The target is the cupin domain-containing protein from *Leisingera aquaemixtae*, and the binder is a nanobody, numbered sequentially along its chain.

Target sequence: MPQQGCVEVQNDQFGKEHPWHQHDTDETIVVLNGQLLFYWEGGEAICKSGDVIELPRGVRHGSKASFGDVQYLISFANVDFAR
Starting binder sequence: QVQLVESGGGLVQAGGSLRLSCAASESARSLNSFGWFRQAPGPEREFVATIYTGNGNTYYRNSVKGRFTISRDNAKNTVYLQMNNMKPEDTAVYYCAASSIFIRGKPEAYQYWGQGTQVTVSS

Structure prediction before any mutation:
Amino acid sequence: MPQQGCVEVQNDQFGKEHPWHQHDTDETIVVLNGQLLFYWEGGEAICKSGDVIELPRGVRHGSKASFGDVQYLISFANVDFAR
Amino acid sequence: QVQLVESGGGLVQAGGSLRLSCAASESARSLNSFGWFRQAPGPEREFVATIYTGNGNTYYRNSVKGRFTISRDNAKNTVYLQMNNMKPEDTAVYYCAASSIFIRGKPEAYQYWGQGTQVTVSS
Repeated sequence: MPQQGCVEVQNDQFGKEHPWHQHDTDETIVVLNGQLLFYWEGGEAICKSGDVIELPRGVRHGSKASFGDVQYLISFANVDFAR
Repeated sequence: QVQLVESGGGLVQAGGSLRLSCAASESARSLNSFGWFRQAPGPEREFVATIYTGNGNTYYRNSVKGRFTISRDNAKNTVYLQMNNMKPEDTAVYYCAASSIFIRGKPEAYQYWGQGTQVTVSS
């Protein structure tokens, strides 16, 4: 259930990159279609349809559509009282 | 630096119980995902369980659900795996792992690894 009311669907074309950045909110990322290269200071992973990334605020990370178009959901949380 | 040290492995009869401990150094307090993987003879480490410290959510491999419980003692900075009703197929080297993020079941998402502890289940 979305608790903070902010959910975004991203459609990244092959080659699109969101390079190193961070947020002051916790995020949950769910890959819907395709494959997403996800990287953070501790490593990288190829995430595919159905994979879930729990990303705490302040963790530097990036993503790239390295394997073709990818669609994913981002859920944002500013306050952590429903988890 | 982050260090993870497993203990509690050993020999147990089928149907028995064993508790593994993973002592984490103080630098590991900044990490958000702790998990257990295991490796039987063969090339791949197999996901067992993980706990996400942000919300306390736990995730399990289907074959261990209801038998294994992962937990964390924040004061001792220690992660546990309680293994009940053990079966011979649970025989493996068990590894504690940790990361700043959680991605279910992907060993490549884990930045830090312990050296492993052998668990053997006899019939």

Everything here is computed, not measured: a structure prediction model supplies the structures, and each effect comes from comparing how it scores the interfaces.

## Round 1: N55->V and I101->P

This round pairs N55->V in CDR2 with I101->P in CDR3, on the starting design, which is the first running best. Within the binder, the paired change is predicted to decrease affinity for the target. Binder residue N55 has no steady contact to lose, but I101 sits against the target's F38, W40 and P56. The model can't settle either new side chain. Losing isoleucine's greasy contact may contribute, though the pair can't be separated. The running best stays.

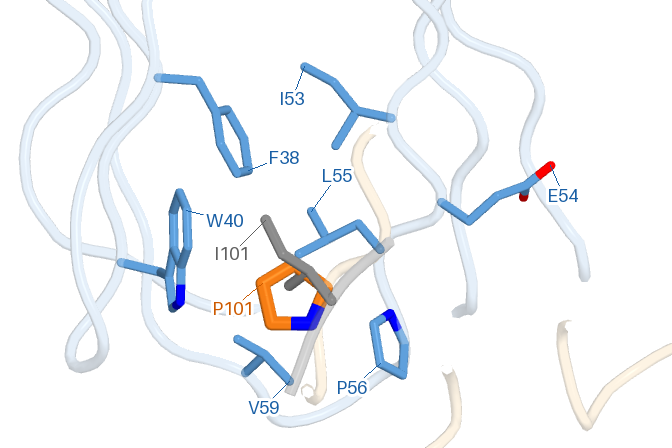
Close-up of I101->P, with the old side chain in gray, the new one in orange and target residues, including F38, W40 and P56, in blue. These views use one predicted model apiece and draw its polar contacts as dashes; a bond that most other predictions lack is treated as absent in the text.

## Round 2: N32->M and S99->T

The mutations are N32->M in CDR1 and S99->T in CDR3. Set against the running best, the double variant's predicted binding is inferior. Before the change, the binder's N32 rests on the target's P56, while S99 only grazes W40. Afterward, neither new side chain has a reliable position. The contacts don't say which mutation costs more, and the running best is kept.

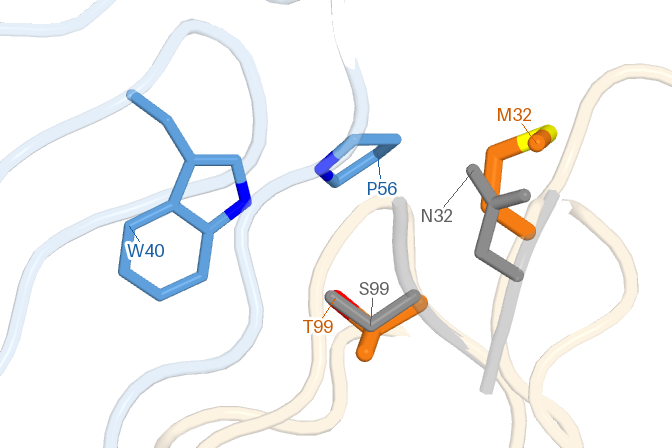
Close-up of N32->M and S99->T near the target's W40 and P56.

## Round 3: E108->D

E108->D is a single mutation in CDR3. The flag on it is a possible no-op for predicted affinity. The binder's E108 leans on the target's A45; aspartate keeps the negative charge but is shorter, and that steady contact disappears. The modelled interface seems to tolerate the loss. With no gain to show, the mutation is not carried forward.

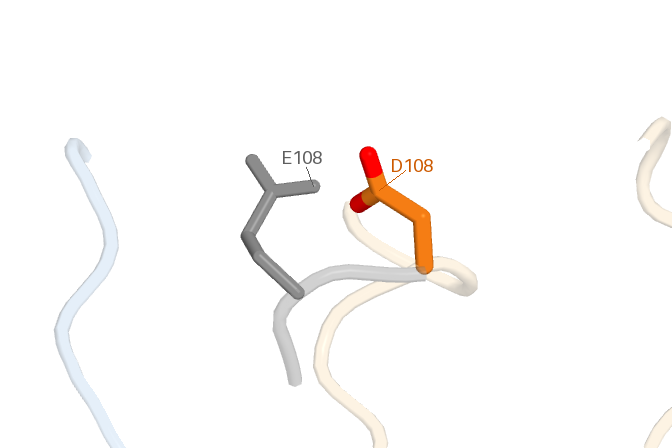
Close-up of E108->D, with the old binder laid onto the new pose and no target residue close enough to be drawn.

## Round 4: R104->I

R104->I, in CDR3, swaps a long, positively charged side chain for a nonpolar one. Computed for this mutation: weaker binding to the target. In the running best, the binder's R104 makes only marginal contact with the target's V52, and the isoleucine has no dependable placement. So slight a starting contact does little to explain the result. The arginine stays.

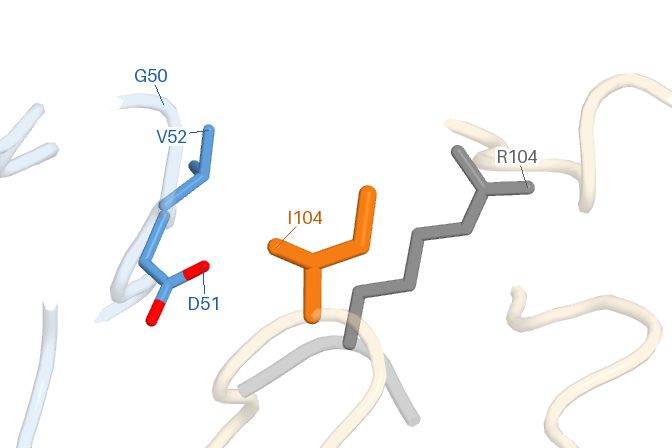
Close-up of R104->I near the target's G50, D51 and V52.

## Round 5: F102->N

F102->N replaces an aromatic side chain in CDR3 with a small polar one. Within the binder, this change is predicted to increase affinity for the target by a large margin. The backbone hydrogen bond between binder residue 102 and the target's E54 survives. Phenylalanine's packing on E54 gives way to a hydrogen bond, and the binder's R104 gains a salt bridge with the same glutamate. A polar side chain probably suits this charged neighbor better. F102->N joins the running best.

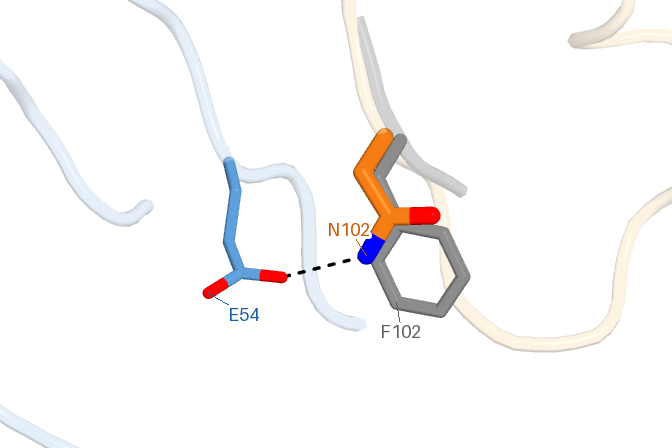
Close-up of F102->N beside the target's E54.

## Round 6: Y59->R and R104->K

Y59->R in CDR2 comes together with R104->K in CDR3. The double variant is set against the running best, and its predicted binding is far inferior. The binder's Y59 packs on the target's E54 and hydrogen-bonds to it; R59 offers a salt bridge instead. Meanwhile K104 keeps its backbone hydrogen bond with V52 but loses the packing there and the salt bridge with E54. Binder residue Q111 also loses a hydrogen bond to W40. One new salt bridge evidently doesn't offset the rest. Neither mutation is kept.

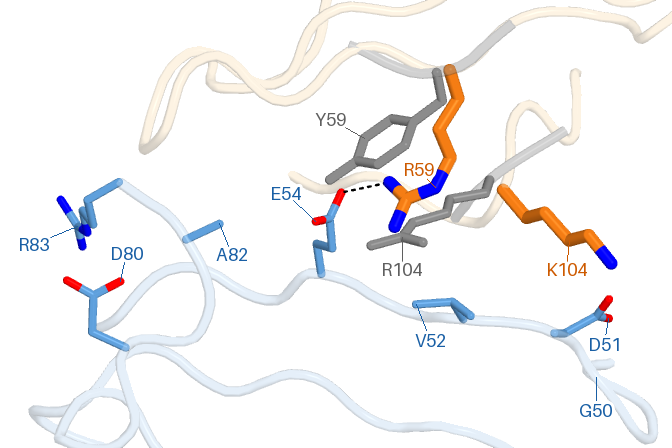
Close-up of Y59->R and R104->K around the target's V52 and E54.

## Round 7: Q111->S

Q111->S shortens a polar side chain in CDR3. The flag here is a possible loss of predicted affinity. The binder's Q111 hydrogen-bonds to the target's W40 and packs on G42. Serine still packs on G42 and hydrogen-bonds to its backbone, but no longer reaches W40, probably because it is shorter. Elsewhere, I101 loses P56 and K106 loses its hydrogen bond to the backbone of I46. The running best keeps glutamine.

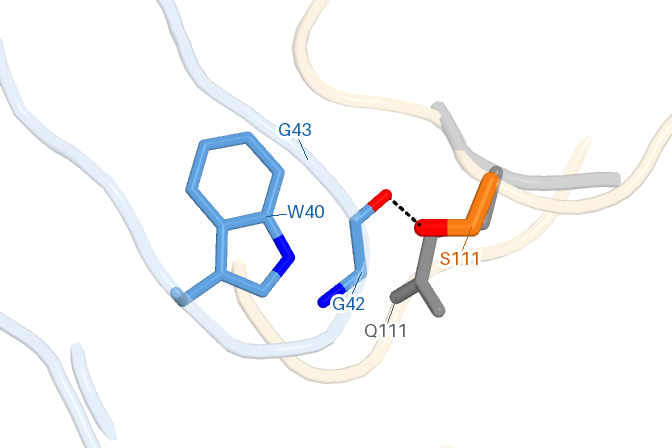
Close-up of Q111->S near the target's W40, G42 and G43.

## Round 8: K106->W

K106->W puts a large aromatic ring in CDR3 where a positive charge was. Computed for this mutation: much weaker binding to the target. The binder's K106 forms a salt bridge with the target's D51, packs on it, and hydrogen-bonds to the backbone of I46. The tryptophan has no trustworthy position. It carries no charge to pair with D51, which likely matters. Lysine remains.

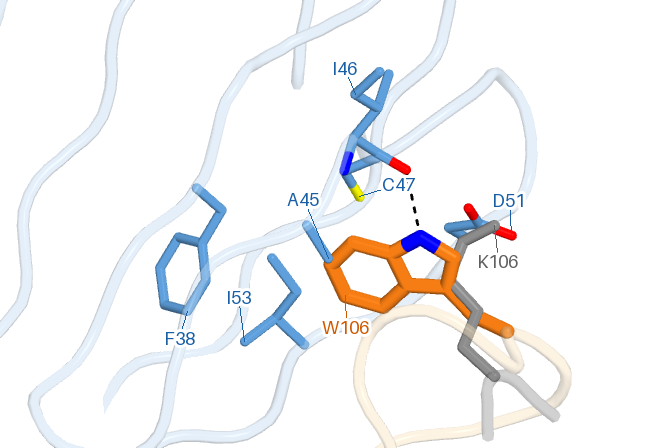
Close-up of K106->W near the target's I46 and D51.

## Round 9: R104->K

R104->K now appears alone. Within the binder, this change is predicted to decrease affinity for the target. The arginine's salt bridge with the target's E54 and its backbone hydrogen bond with V52 both vanish, leaving lysine only a light touch on V52. The binder's I101 also loses P56. Because lysine is positively charged too, charge alone seems insufficient here. The loss is smaller than in round 6, which hints that Y59->R adds its own cost. Arginine stays.

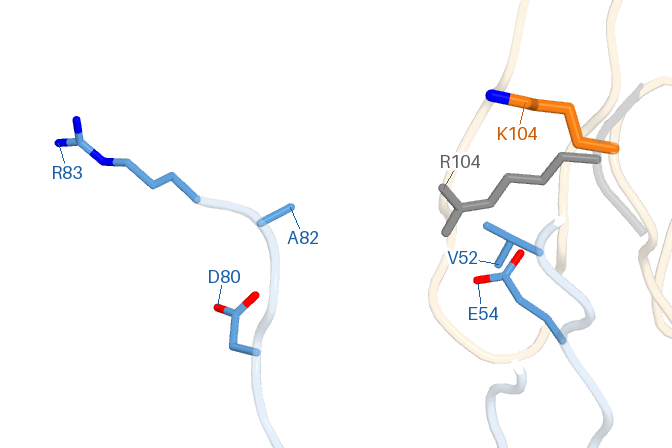
Close-up of R104->K near the target's V52 and E54.

## Round 10: R104->E and K106->D

Both CDR3 mutations, R104->E and K106->D, turn a positive side chain negative. Against the running best, the double variant's predicted binding is far inferior. The originals form salt bridges with acidic target residues, R104 with E54 and K106 with D51. Neither replacement is confidently placed. Like charges repel, so acids facing acids are a likely cause, though the two effects can't be divided. Both positive residues are retained.

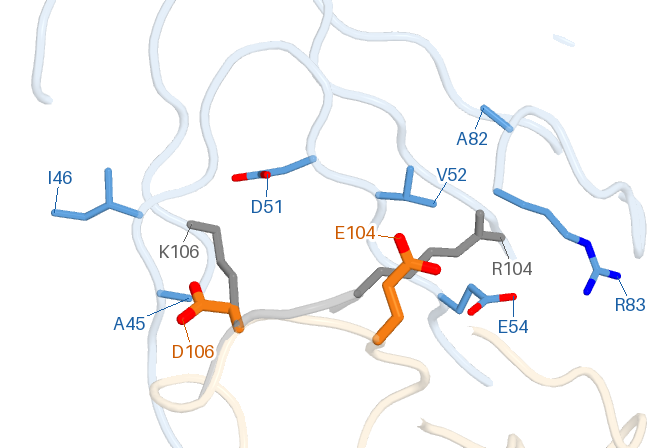
Close-up of R104->E and K106->D near the target's D51 and E54, with the variant laid onto the earlier design's pose.

## Round 11: I101->G and Q111->A

I101->G and Q111->A each trim a CDR3 side chain. The flag on the pair is a possible large loss of predicted affinity. The binder's I101 covers the target's F38, W40 and P56, while Q111 hydrogen-bonds to W40 and packs on G42. No firm placement emerges for either replacement. Both have less surface to offer, a plausible reason for the drop, but the shares are unknown. The running best is unchanged.

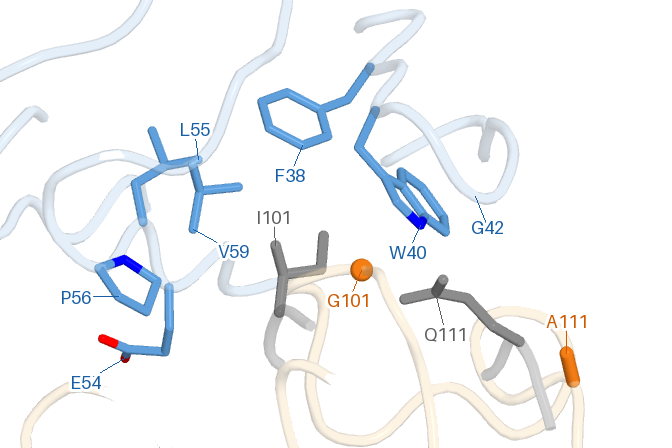
Close-up of I101->G and Q111->A around the target's F38, W40, G42 and P56.

## Round 12: R104->D

R104->D reverses the charge at this CDR3 position. Computed for this mutation: weaker binding to the target. D104 keeps both the backbone hydrogen bond and the packing with the target's V52, but the salt bridge with E54 is gone. The binder's N57 gains a hydrogen bond to E54, while N102 loses its own. I101 also loses P56, and Q111 its hydrogen bond to W40. Placing an acid near E54 is probably unfavorable. Arginine is kept.

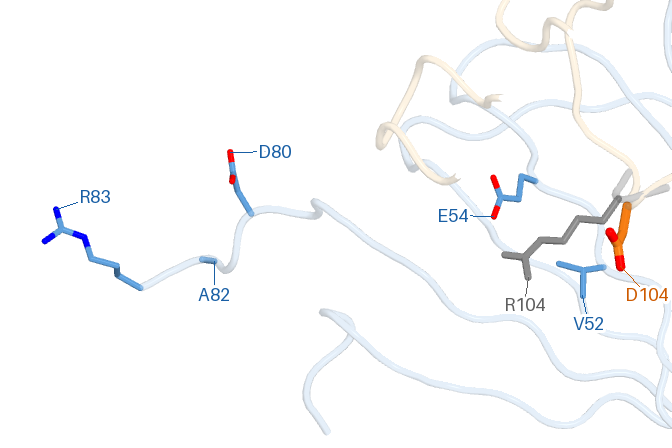
Close-up of R104->D near the target's V52 and E54.

## Round 13: E108->G

E108->G removes a whole charged side chain from CDR3. Within the binder, this change is predicted to decrease affinity for the target. The binder's E108 had packed on the target's A45; G108 merely brushes E44, and K106 loses its packing on D51. Glycine has no side chain to fill the space, which may explain why it fares worse here than aspartate did in the earlier background. Glutamate stays.

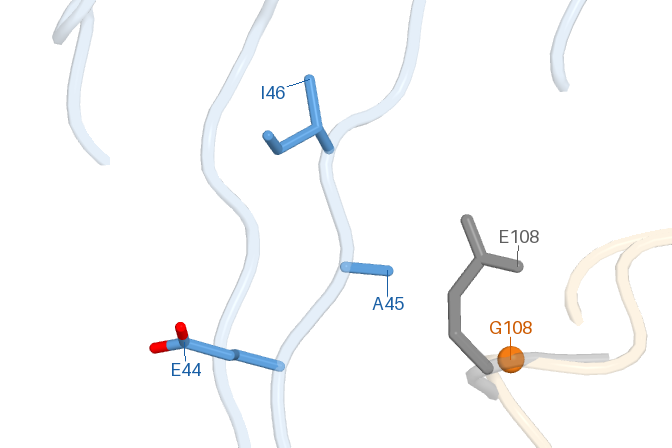
Close-up of E108->G near the target's E44, A45 and I46.

## Round 14: N102->Y and E108->W

N102->Y and E108->W bring two aromatic side chains into CDR3. The double variant is set against the running best, and its predicted binding is far inferior. The binder's N102 holds the target's E54 through side-chain and backbone hydrogen bonds, and E108 packs on A45. The model is unsure where either aromatic goes. Their bulk may be hard to accommodate, but blame can't be assigned to one. Neither is adopted.

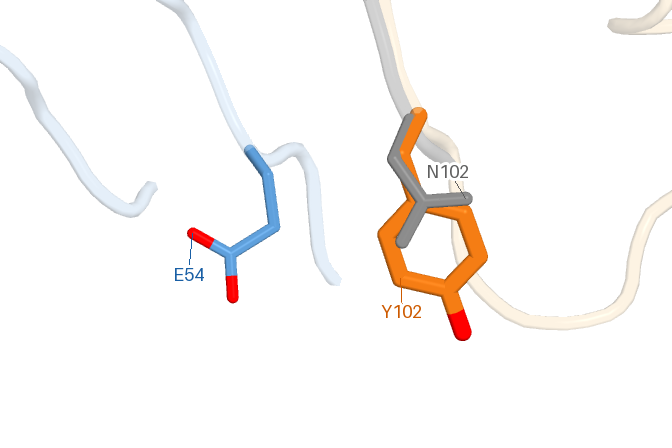
Close-up of N102->Y beside the target's E54.

## Round 15: G54->V

G54->V adds a small nonpolar side chain in CDR2. The flag on it is a possible gain in predicted affinity. The binder's G54 has no steady contact with the target, whereas V54 packs on P56. Nonpolar valine against nonpolar proline is a sensible match and the likely source of the benefit. G54->V is carried forward.

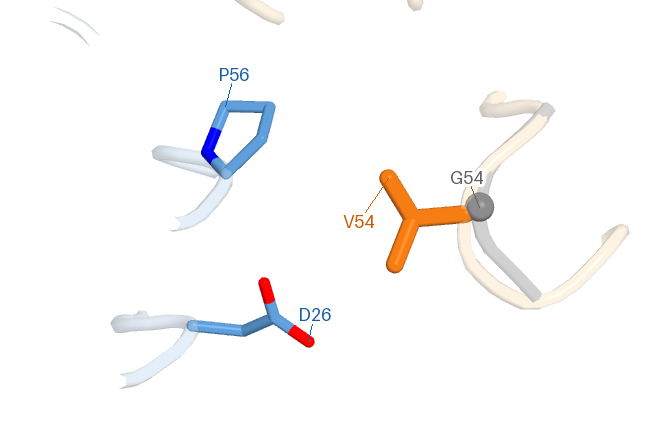
Close-up of G54->V near the target's D26 and P56.

## Round 16: A109->V

A109->V slightly enlarges a nonpolar CDR3 side chain. Computed for this mutation: weaker binding to the target. Valine still packs on the target's W40, as alanine did. The recorded losses lie nearby: the binder's E108 leaves A45, and Q111 drops its hydrogen bond to W40. Valine's extra bulk may disturb these neighbors. Alanine is retained.

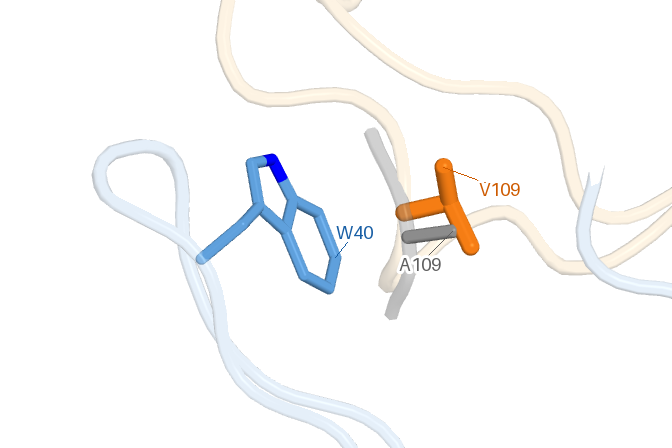
Close-up of A109->V beside the target's W40.

## Round 17: S99->G and P107->A

S99->G and P107->A are both in CDR3. Within the binder, the paired change is predicted to increase affinity for the target. The contacts don't explain why: S99 only skimmed the target's W40, P107 touched nothing steadily, and neither replacement does. The design even loses the same two contacts as in round 16, so those alone can't decide an outcome. Both mutations enter the running best, with the credit unassigned.

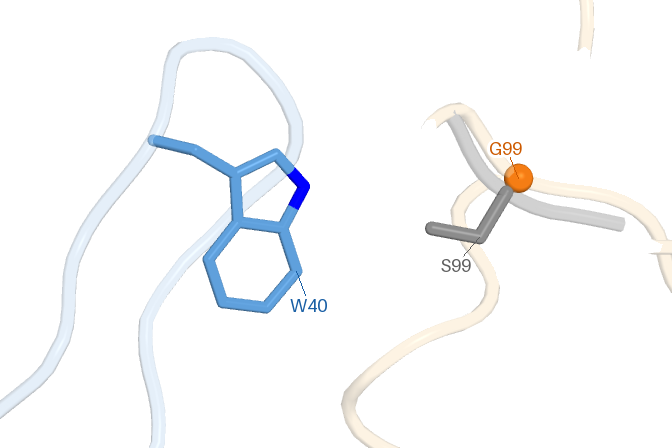
Close-up of S99->G near the target's W40.

## Round 18: I103->S

I103->S trades a nonpolar CDR3 side chain for a small polar one. Against the running best, the variant's predicted binding is far inferior. The binder's I103 packs on the target's W40, C47 and I53; S103 has only faint contact with V52 and I53. I101 gains I53 but loses P56, and K106 gains a hydrogen bond to the backbone of I46, while R104 loses its backbone hydrogen bond with V52. Serine is probably too small and polar for this greasy patch. Isoleucine stays.

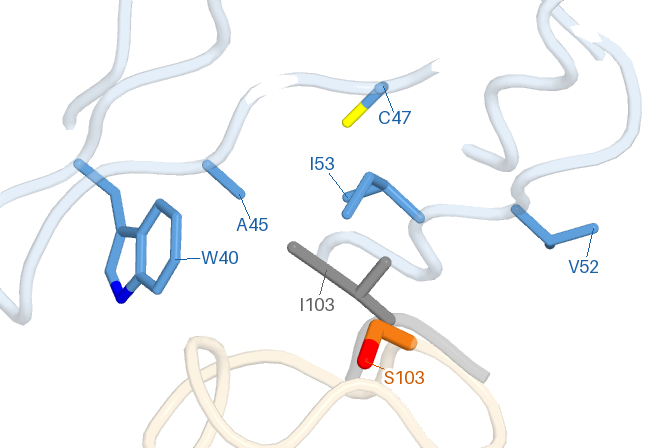
Close-up of I103->S near the target's W40, C47 and I53.

## Round 19: R104->L and A109->T

R104->L and A109->T alter two CDR3 positions. The flag on the pair is a possible large loss of predicted affinity. L104 keeps the backbone hydrogen bond and packing with the target's V52, but, being uncharged, cannot form the salt bridge with E54. T109 packs on W40, yet the binder's S100 loses its hydrogen bond to that residue. The contributions remain mixed, and neither mutation is kept.

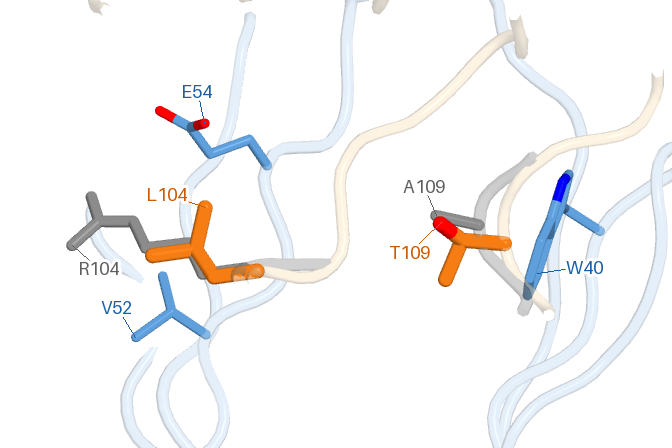
Close-up of R104->L and A109->T near the target's W40, V52 and E54.

## The final design

The overall best is the design from round 17, carrying G54->V, S99->G, F102->N and P107->A. Its predicted binding is far better than the starting design's.

Final binder sequence: QVQLVESGGGLVQAGGSLRLSCAASESARSLNSFGWFRQAPGPEREFVATIYTVNGNTYYRNSVKGRFTISRDNAKNTVYLQMNNMKPEDTAVYYCAAGSINIRGKAEAYQYWGQGTQVTVSS

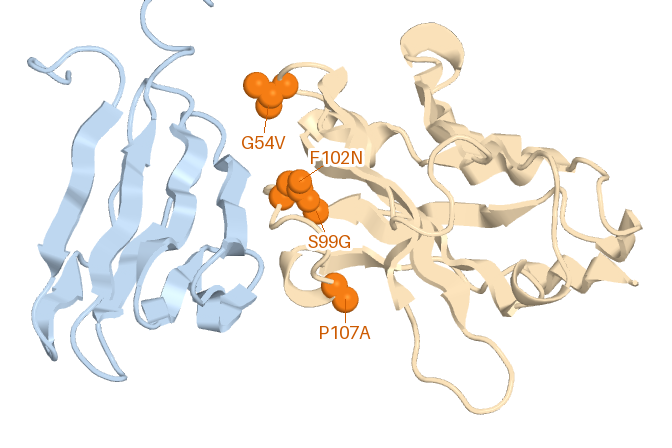
The whole final complex, with the target in pale blue, the binder in pale orange and the side chains that differ from the start as orange spheres.

## What this target wants from a binder

The predictions favor a CDR3 that joins nonpolar packing to well-placed charge. At 103, keep a nonpolar side chain such as isoleucine for the target's W40, C47 and I53. Isoleucine at 101 appears to do similar work against F38, W40 and P56, though it was only changed alongside other residues.

The target's acidic residues call for positive partners: arginine at 104 for E54, and lysine at 106 for D51. At 104, every substitute tried fares worse, even lysine. Avoid acids at either position, remembering that K106->D was tested only in a pair.

At 102, asparagine is clearly favored over phenylalanine beside E54. In CDR2, valine at 54 adds useful packing on P56, and tyrosine at 59 looks worth keeping, though its evidence is indirect.

Around the edge, glutamine at 111 is preferred to serine, and alanine at 109 to valine. At 108, an acid is safer than glycine. Finally, S99->G and P107->A help as a pair for reasons the contacts don't reveal, a reminder that counting contacts is not enough.